The starting design is a nanobody modelled against a cytochrome c domain-containing protein from a Nitrospirota bacterium. All structures and outcomes here come from comparing computer predictions of the interface, and none is measured.

Target sequence: MKKLMFGLVLMLCFSFTASADDVKNGEAIFHKKCKACHRLTDGTKVGPGLLGVTKRRSMEWLHRWLQNPKGMIKSGDPIAVALKKKYKKTMRKLKEMQTEQNRKDIIAFLKQNDSAL

Starting nanobody: QVQLQESGGGLVQAGGSLRLSCAASGTSVEDNKVGWYRQAPGKERELVASIIGERYTNYADSVKGRFTISRDNAKNTVYLQMNSLKPEDTAVYYCAVARLGVVRPSPRYPYWGQGTQVTVSS

Backbone model:
């Protein structure tokens, strides 16, 4: 009887916590993996500047793109194909971007960057 | 270390023009948000104009159509062209830089210059 009641309380405590997006983790991923190719302004480096990107692209598009850029180009996505044609490089498929929470965190960081507008 | 040096202030008659310069070192004006602020005696410091990247500018309503912010990336310098000056524009003008993409800790953002005096006589 006491063990069942204790187990129920623990499950309820864990069930009430929701993960918040971690902008700090997003910042860390950006500096380690993205900064070499992307500015946080609208200016081009190796790839496009990222200022405004969360206003230009849907959340679903960003998740797909971060997860598998080459796959999106092969699928014929108009935006992905245009990016390949313009910049002549394909973004790498990053291990960090295979986790949904990491994609949410980098997108949250980019949203914060877009609030500078 | 980030350093911002304003220049181009001075005394001018109403209706005149001045061009302020903000030369930056230790940070890139191309990669960050840069603003001009002003503070008149007895008043709080207020945003005058700001620029981010290639095409994003913003202006206080009181200066729209008279002031133009611009940037020269090769000189790492931001300008404020001030036309049709009024006595109400009399203030110390400050350049400020806010770094993009910094979440924490950020107790000293934006960075500030020492200021340049603009005095508009009637």
């Amino acid at each position: 009887m006491k063990k069942l009641m204790f187990g129920l309380v623990l499950m309820l405590c864990f069930s009430f916590t929701a993960s918040a997006d971690d902008v700090k983790n997003g910042e860390a991923i950006f500096h380690k993996k993205c900064k070499a190719c992307h500015r946080l302004t609208d200016g081009t480096k190796v790839g496009p500047g990222l200022l405004g990107v969360t206003k230009r692209r849907s959340m679903e598009w960003l998740h797909r793109w971060l997860q598998n850029p080459k796959g999106m180009i092969k699928s014929g996505d108009p935006i992905a194909v245009a990016l390949k044609k313009k910049y002549k490089k394909t973004m790498r498929k990053l291990k960090e971007m295979q986790t949904e929470q990491n994609r949410k965190d980098i997108i949250a960081f980019l949203k914060q960057n877009d609030s500078a507008l | 270390q980030v350093q911002l040096q304003e220049s181009g202030g001075g005394l001018v008659q109403a209706g005149g023009s001045l061009r302020l310069s903000c030369a930056a070192s230790g940070t890139s004006v191309e990669d960050n948000k840069v603003g001009w602020y002003r503070q008149a005696p007895g008043k709080e410091r207020e945003l005058v104009a700001s620029i981010i990247g290639e095409r994003y500018t913003n202006y206080a309503d009181s200066v729209k159509g008279r002031f133009t912010i611009s940037r020269d990336n090769a000189k790492n310098t931001v300008y404020l062209q001030m036309n049709s000056l009024k006595p109400e524009d009399t203030a110390v003008y400050y350049c400020a830089v806010a770094r993009l993409g910094v979440v924490r800790p950020s107790p000293r953002y934006p960075y500030w210059g020492q200021g340049t005096q603009v005095t508009v006589s009637s």

Numbering runs sequentially along each chain. In the binder's CDR1, D31 forms a salt bridge with target R39, and K33 hydrogen-bonds to the backbone of target A116. In CDR2, I52 and Y56 lie against target L51 and L117, while the backbones of E54 and R55 bond to target D42. In CDR3, L100 meets target L40, and V103 rests on a target helix at V23 and E27.

Changes always refer to the binder. Each variant is compared with the parent sequence, the best design so far.

## Variant 1

Problem: Y56 touches target D42, L51 and L117, while A98, R108 and P110 have no steady contact. What does Y56V/A98R/R108G/P110D do?

Solution: It comes out ahead in the prediction and becomes the parent sequence. R98 hydrogen-bonds to target S115 and lies against A116, which binder K33 now also leans on. V56 keeps target D42 and L51, and the other two positions make no contact. Arginine's reach is a plausible cause, though no change is isolated.

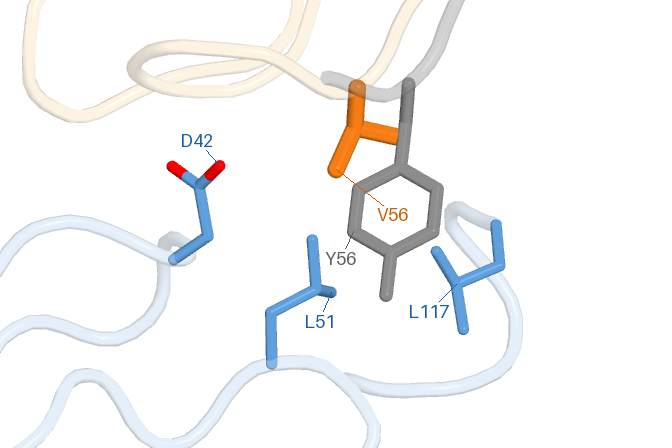
Y56V beside target D42, L51 and L117, with the old side chain gray, the new one orange and target residues blue. Dashes in these pictures mark polar contacts in a single prediction; the text goes by what most predictions agree on, which may be fewer bonds.

## Variant 2

Problem: I52 contacts target L51, A116 and L117; E54, target D42 and G43; R98, target S115 and A116; and V103, target V23, K24 and E27. How does I52L/E54I/R98A/V103S fare?

Solution: The prediction puts it far behind, without a reliable pose. Disturbing several contact patches at once may be too much.

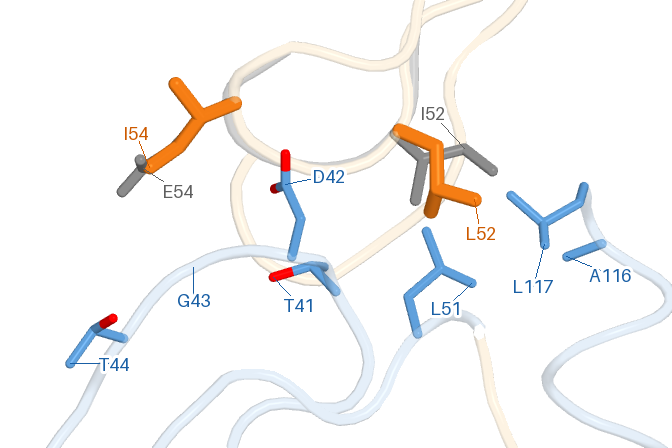
I52L/E54I laid onto the parent's pose near target D42, G43, L51 and A116.

## Variant 3

Problem: R98 bonds to target S115, and G101 only grazes target E27, L40, F109 and N113. What follows from R98K/G101E?

Solution: The variant comes out far behind. E101 gains a salt bridge with target K35 and a backbone bond to H31, but K98 holds nothing steadily. Lysine keeps the charge yet lacks arginine's broad hydrogen-bonding tip, which may matter here.

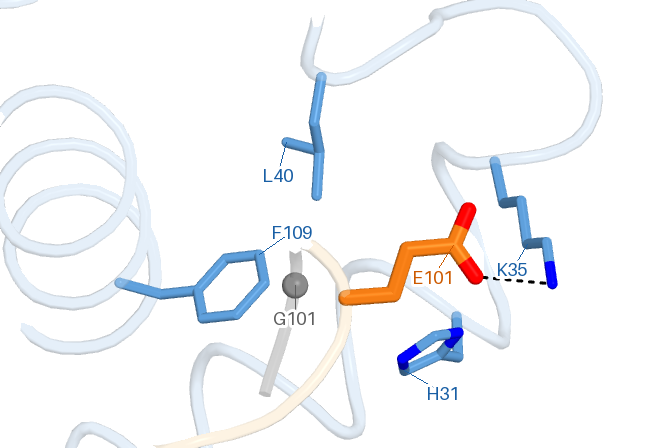
G101E among target H31, K35, L40 and F109.

## Variant 4

Problem: V103 sits against target V23, K24 and E27, and R104 brushes target Q112. What about V103L/R104H?

Solution: The prediction is about level, so the parent sequence stays. L103 keeps target V23 and K24, suggesting that a similar nonpolar side chain fits, and H104 still only brushes Q112. Binder R98 loses its contacts, and why that costs so little is unclear.

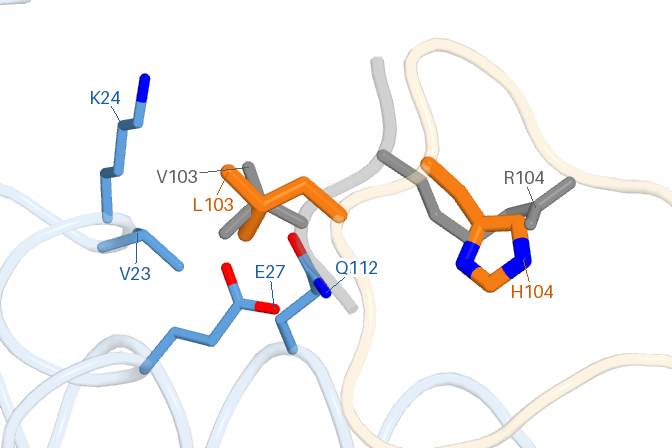
V103L/R104H with target V23, K24, E27 and Q112.

## Variant 5

Problem: E54 bonds through its backbone to target D42 and touches G43, while R104 skims target Q112. Where does E54Y/R104N land?

Solution: It comes out ahead, and both changes are carried forward. Y54 keeps the backbone bond. N104 bonds to target Q112 through both backbone and side chain, and binder P105 settles against it too. Pairing two amides may help, as may removing a negative charge beside target D42.

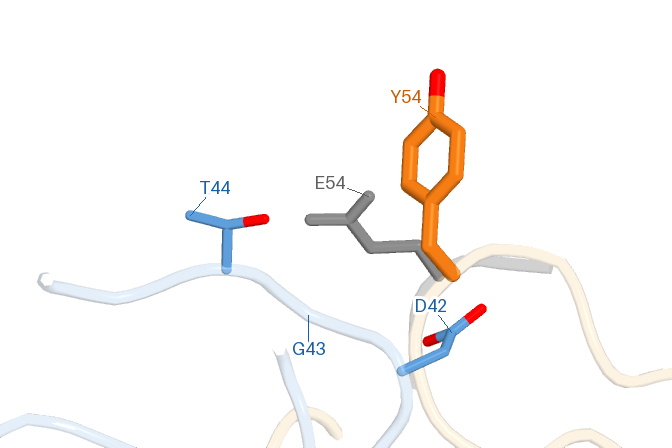
E54Y next to target D42, G43 and T44.

## Variant 6

Problem: Neither R99 nor P107 has a steady target contact. What is the effect of R99E/P107G?

Solution: This pair comes out ahead and joins the parent sequence. Neither new residue contacts the target. However, binder R98 gains a bond to the backbone of target Q112, G101 a backbone bond to target H31, and Y54 contact with target D42. N104's side-chain bond and P105's packing are lost. The effect seems indirect, perhaps through a resettled CDR3.

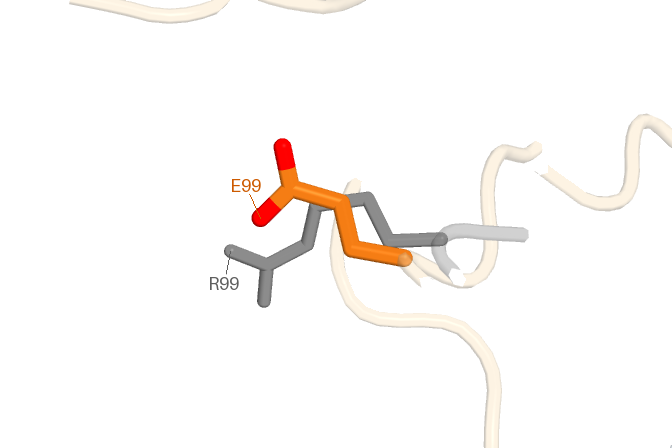
R99E, with no target residue close enough to draw.

## Variant 7

Problem: G53 grazes target T41 and D42, and R55 bonds to D42. N104 bonds to target Q112, which P105 brushes. How does G53E/R55H/N104S/P105Q compare?

Solution: It falls far behind, and its placement is uncertain. Glutamate at 53 might crowd the target loop and repel D42, but the other changes could also be responsible.

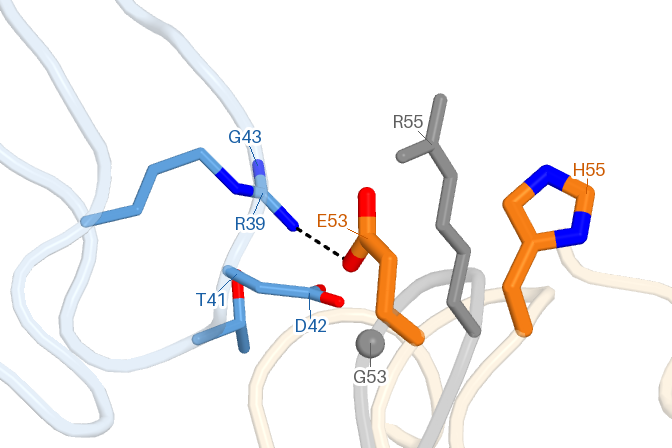
G53E/R55H near target R39, T41, D42 and G43.

## Variant 8

Problem: Y54 covers target D42 and G43, and V103 covers target V23, K24 and E27. What happens with Y54I/V103S?

Solution: It comes out behind in the prediction. I54 keeps its backbone bond but stops packing against target D42. S103 gains hydrogen bonds to target E27 but packs only against K24. The new bonds apparently do not repay the lost packing.

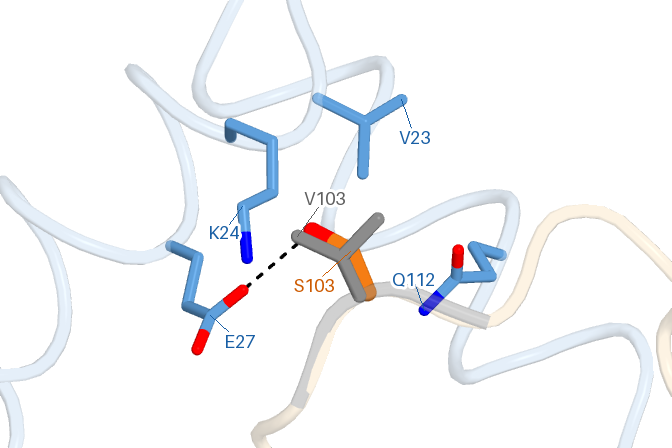
V103S with target V23, K24, E27 and Q112.

## Variant 9

Problem: R98 engages target Q112, S115 and A116, and V103 meets the target helix around K24. What does R98V/V103Y bring?

Solution: This variant ends up far behind. Y103 still touches target V23 and K24, but V98 has no steady partner, and binder V102 and N104 lose their backbone bonds to target Q112. Valine is probably too short and nonpolar to stand in for arginine.

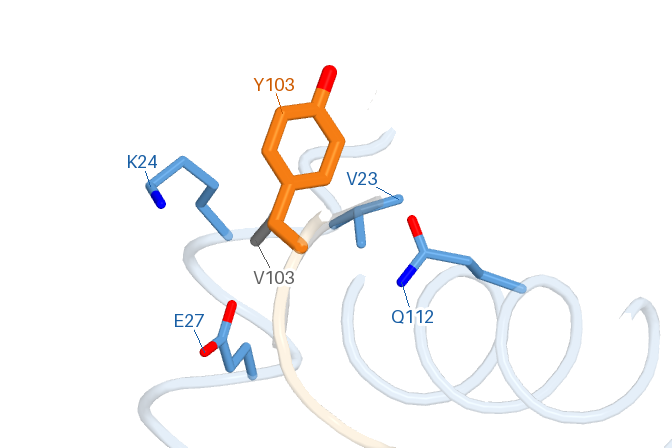
V103Y with target V23, K24, E27 and Q112.

## Variant 10

Problem: V102 bonds through its backbone to target Q112, and V103 lies against target V23, K24 and E27. How does V102K/V103N do?

Solution: The prediction leaves it far behind. K102 keeps the bond. N103 gains a backbone bond to target E27 but packs only against K24. Lost nonpolar contact is a likely factor, although lysine may add a cost.

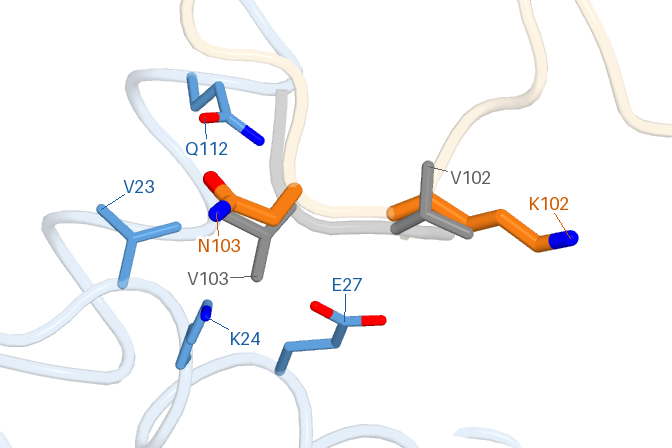
V102K/V103N beside target V23, K24, E27 and Q112.

## Variant 11

Problem: N104 has a backbone bond to target Q112, and P105 lightly touches it. What comes of N104Q/P105T?

Solution: The pair comes out behind. Q104 merely grazes target Q112, and T105 has no steady contact. A longer amide, or the loss of proline's rigidity, may shift the backbone out of bonding position.

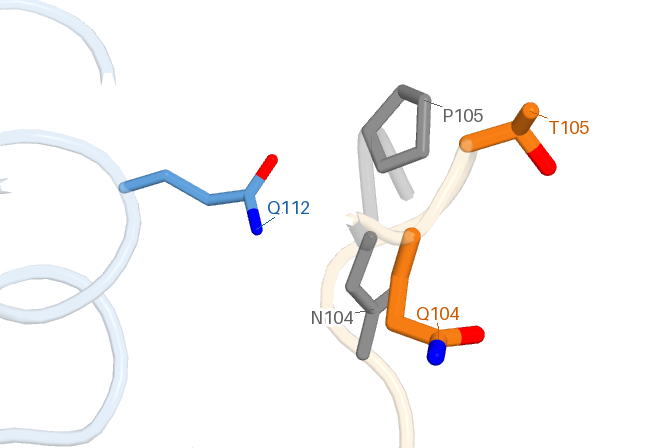
N104Q/P105T near target Q112.

## Variant 12

Problem: K33 touches target A116 and bonds to its backbone, while V103 contacts target V23, K24 and E27. Where does K33H/V103W stand?

Solution: It stands far behind, with no dependable pose. Histidine may lack the reach for the bond, or tryptophan may be too bulky for the helix face.

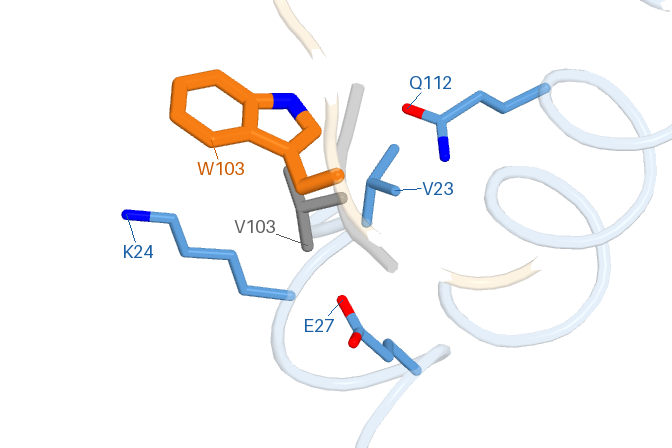
V103W with target V23, K24, E27 and Q112.

## Variant 13

Problem: E30 skims target R39 and T41, and G53 skims target T41 and D42. I52 contacts target T41, L51 and A116, and G101 bonds to target H31. What does E30S/I52S/G53K/G101N do?

Solution: It comes out far behind and cannot be placed with confidence. Serine removes nonpolar bulk, and replacing two glycines could cause crowding, but the causes cannot be separated.

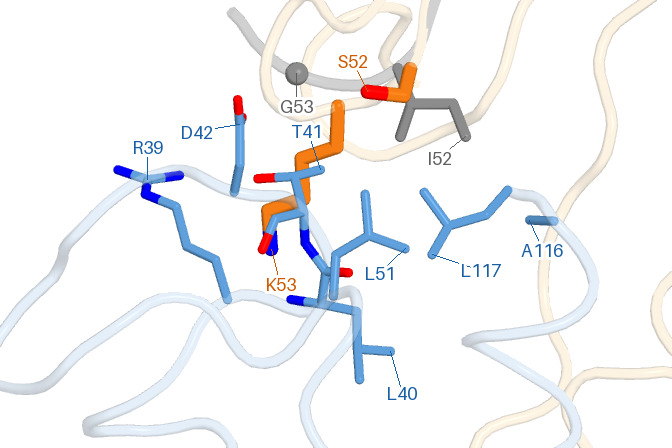
I52S/G53K laid onto the parent's pose near target T41, D42, L51 and A116.

## Variant 14

Problem: The backbones of R55 and N104 bond to target D42 and Q112 respectively. How does R55N/N104F fare?

Solution: The prediction places it behind. N55 keeps its bond, but F104 trades target Q112 for contact with K24. Binder R98 loses its bond to target Q112, and G101 its bond to target H31, suggesting that the ring pulls CDR3 out of position.

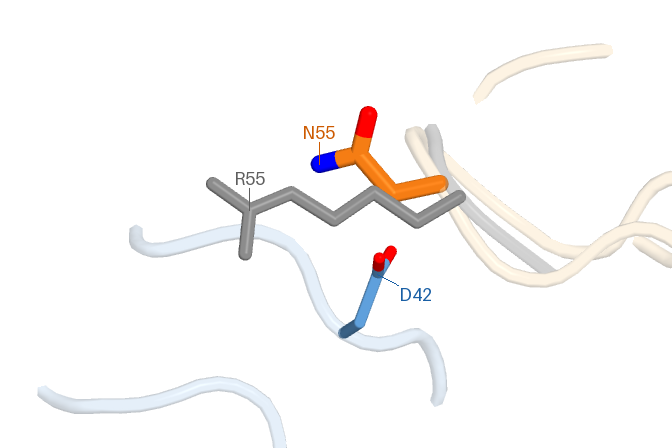
R55N beside target D42.

## Variant 15

Problem: G53 lies near target T41 and D42, V102 and N104 bond to target Q112, and V103 rests on the helix around target K24. What about G53F/V102W/V103A/N104D?

Solution: The result is far behind, and the pose is unreliable. Two added rings and a trimmed side chain at 103 plausibly spoil the fit.

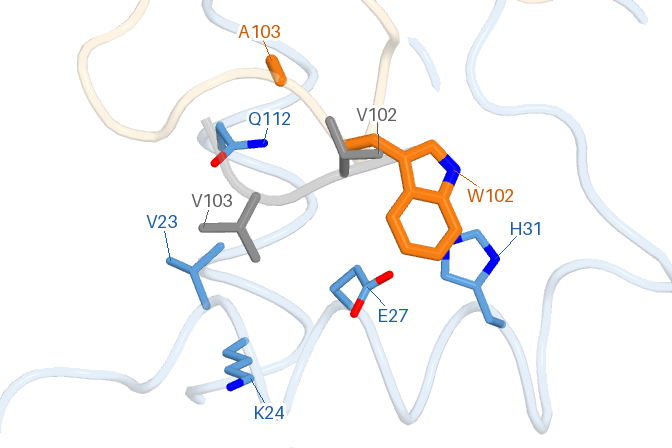
V102W/V103A laid onto the parent's pose near target V23, K24, E27, H31 and Q112.

## Variant 16

Problem: G53 and Y54 face the target loop at D42, R98 holds target Q112, S115 and A116, and V102 bonds to Q112. What follows from G53D/Y54H/R98Y/V102T?

Solution: It comes out far behind. D53 bonds to the backbone of target G43 but brings like charge near D42. H54 loses contact, Y98 keeps only target A116, and T102 loses its bond. Binder R55 swaps its backbone bond for a salt bridge with target D42, apparently too little compensation.

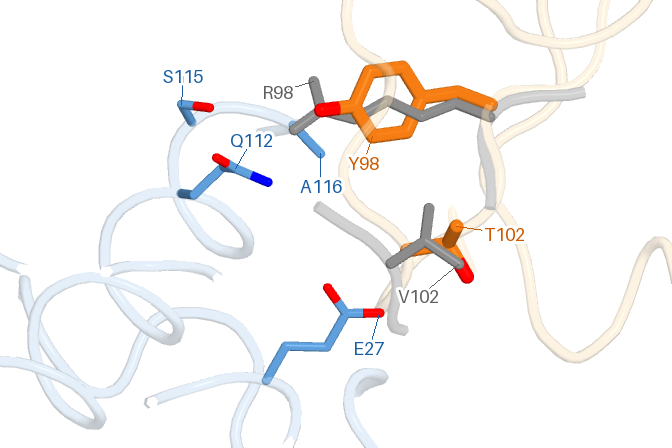
R98Y/V102T with target E27, Q112, S115 and A116.

## Variant 17

Problem: E30 grazes target R39, Y54 lies against target D42, and R98 and N104 both bond to target Q112. How does E30R/Y54D/R98A/N104R compare?

Solution: In the prediction it trails far behind. R30 sits near positive target R39, and D54 near negative target D42, while A98 and R104 hold nothing steadily. Repulsion and lost bonds probably both contribute.

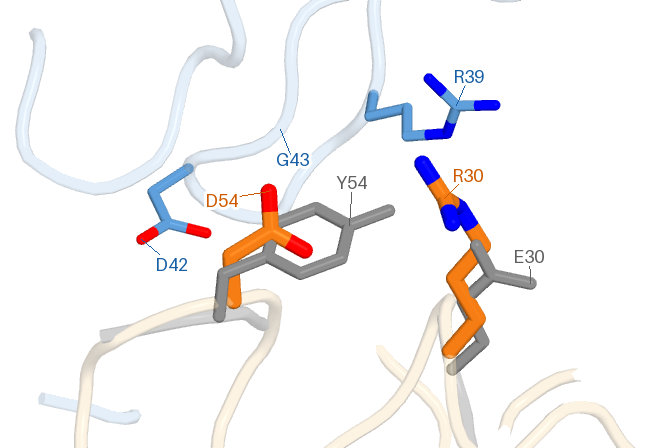
E30R/Y54D near target R39, D42 and G43.

## Variant 18

Problem: N104 bonds to target Q112, with P105 just within reach of it. What is the effect of N104S/P105N?

Solution: This variant comes out behind. Neither new residue has a steady contact. Binder V103 gains target F109 and Q112, but binder G101 and V102 lose their backbone bonds. The original pair may help shape the loop.

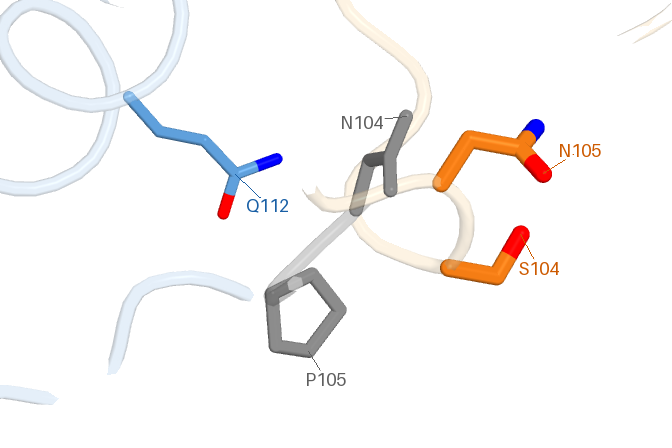
N104S/P105N near target Q112.

## Variant 19

Problem: R98 contacts target Q112, S115 and A116, and N104 bonds to Q112. What happens with R98F/N104D?

Solution: It comes out far behind, in a different pose. F98 now lies against target H31, and D104 has no steady partner. Losing the hydrogen bonds around target Q112 may free the binder to shift.

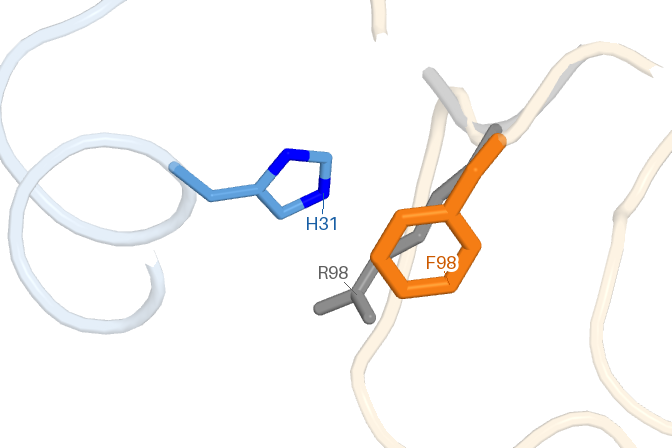
R98F near target H31, with the parent binder laid onto the new pose.

## What the target wants

The best design is variant 6, carrying Y56V/A98R/R108G/P110D, E54Y/R104N and R99E/P107G. It comes out far ahead of the start, with a confidently predicted interface.

Final nanobody: QVQLQESGGGLVQAGGSLRLSCAASGTSVEDNKVGWYRQAPGKERELVASIIGYRVTNYADSVKGRFTISRDNAKNTVYLQMNSLKPEDTAVYYCAVRELGVVNPSGGYDYWGQGTQVTVSS

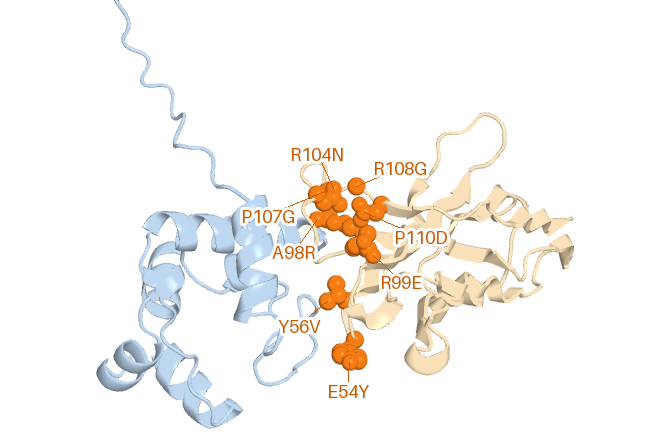
The final complex, with the target pale blue, the binder pale orange and side chains that differ from the start as orange spheres.

Changes always came in groups, so preferences at single positions are inferences. In CDR3, the predictions favor arginine at 98, reaching target Q112, S115 and A116, and a compact nonpolar residue at 103, valine or perhaps leucine, against target V23 and K24. They also favor a loop whose backbone bonds to target H31 from G101 and to target Q112 from V102 and N104, with proline following at 105.

Elsewhere, the favored design keeps D31 paired with target R39, K33 bonded to target A116, and L100 against target L40. Nonpolar I52 and V56 cover target L51. Glycine at 53 and tyrosine at 54 suit the target loop at D42, which the backbones of 54 and 55 bond to.

The predictions argue against replacing R98 or G53, putting polar or aromatic residues at 103, and placing like charges beside target D42 or R39. A new salt bridge or hydrogen bond is not enough by itself when established contacts are lost.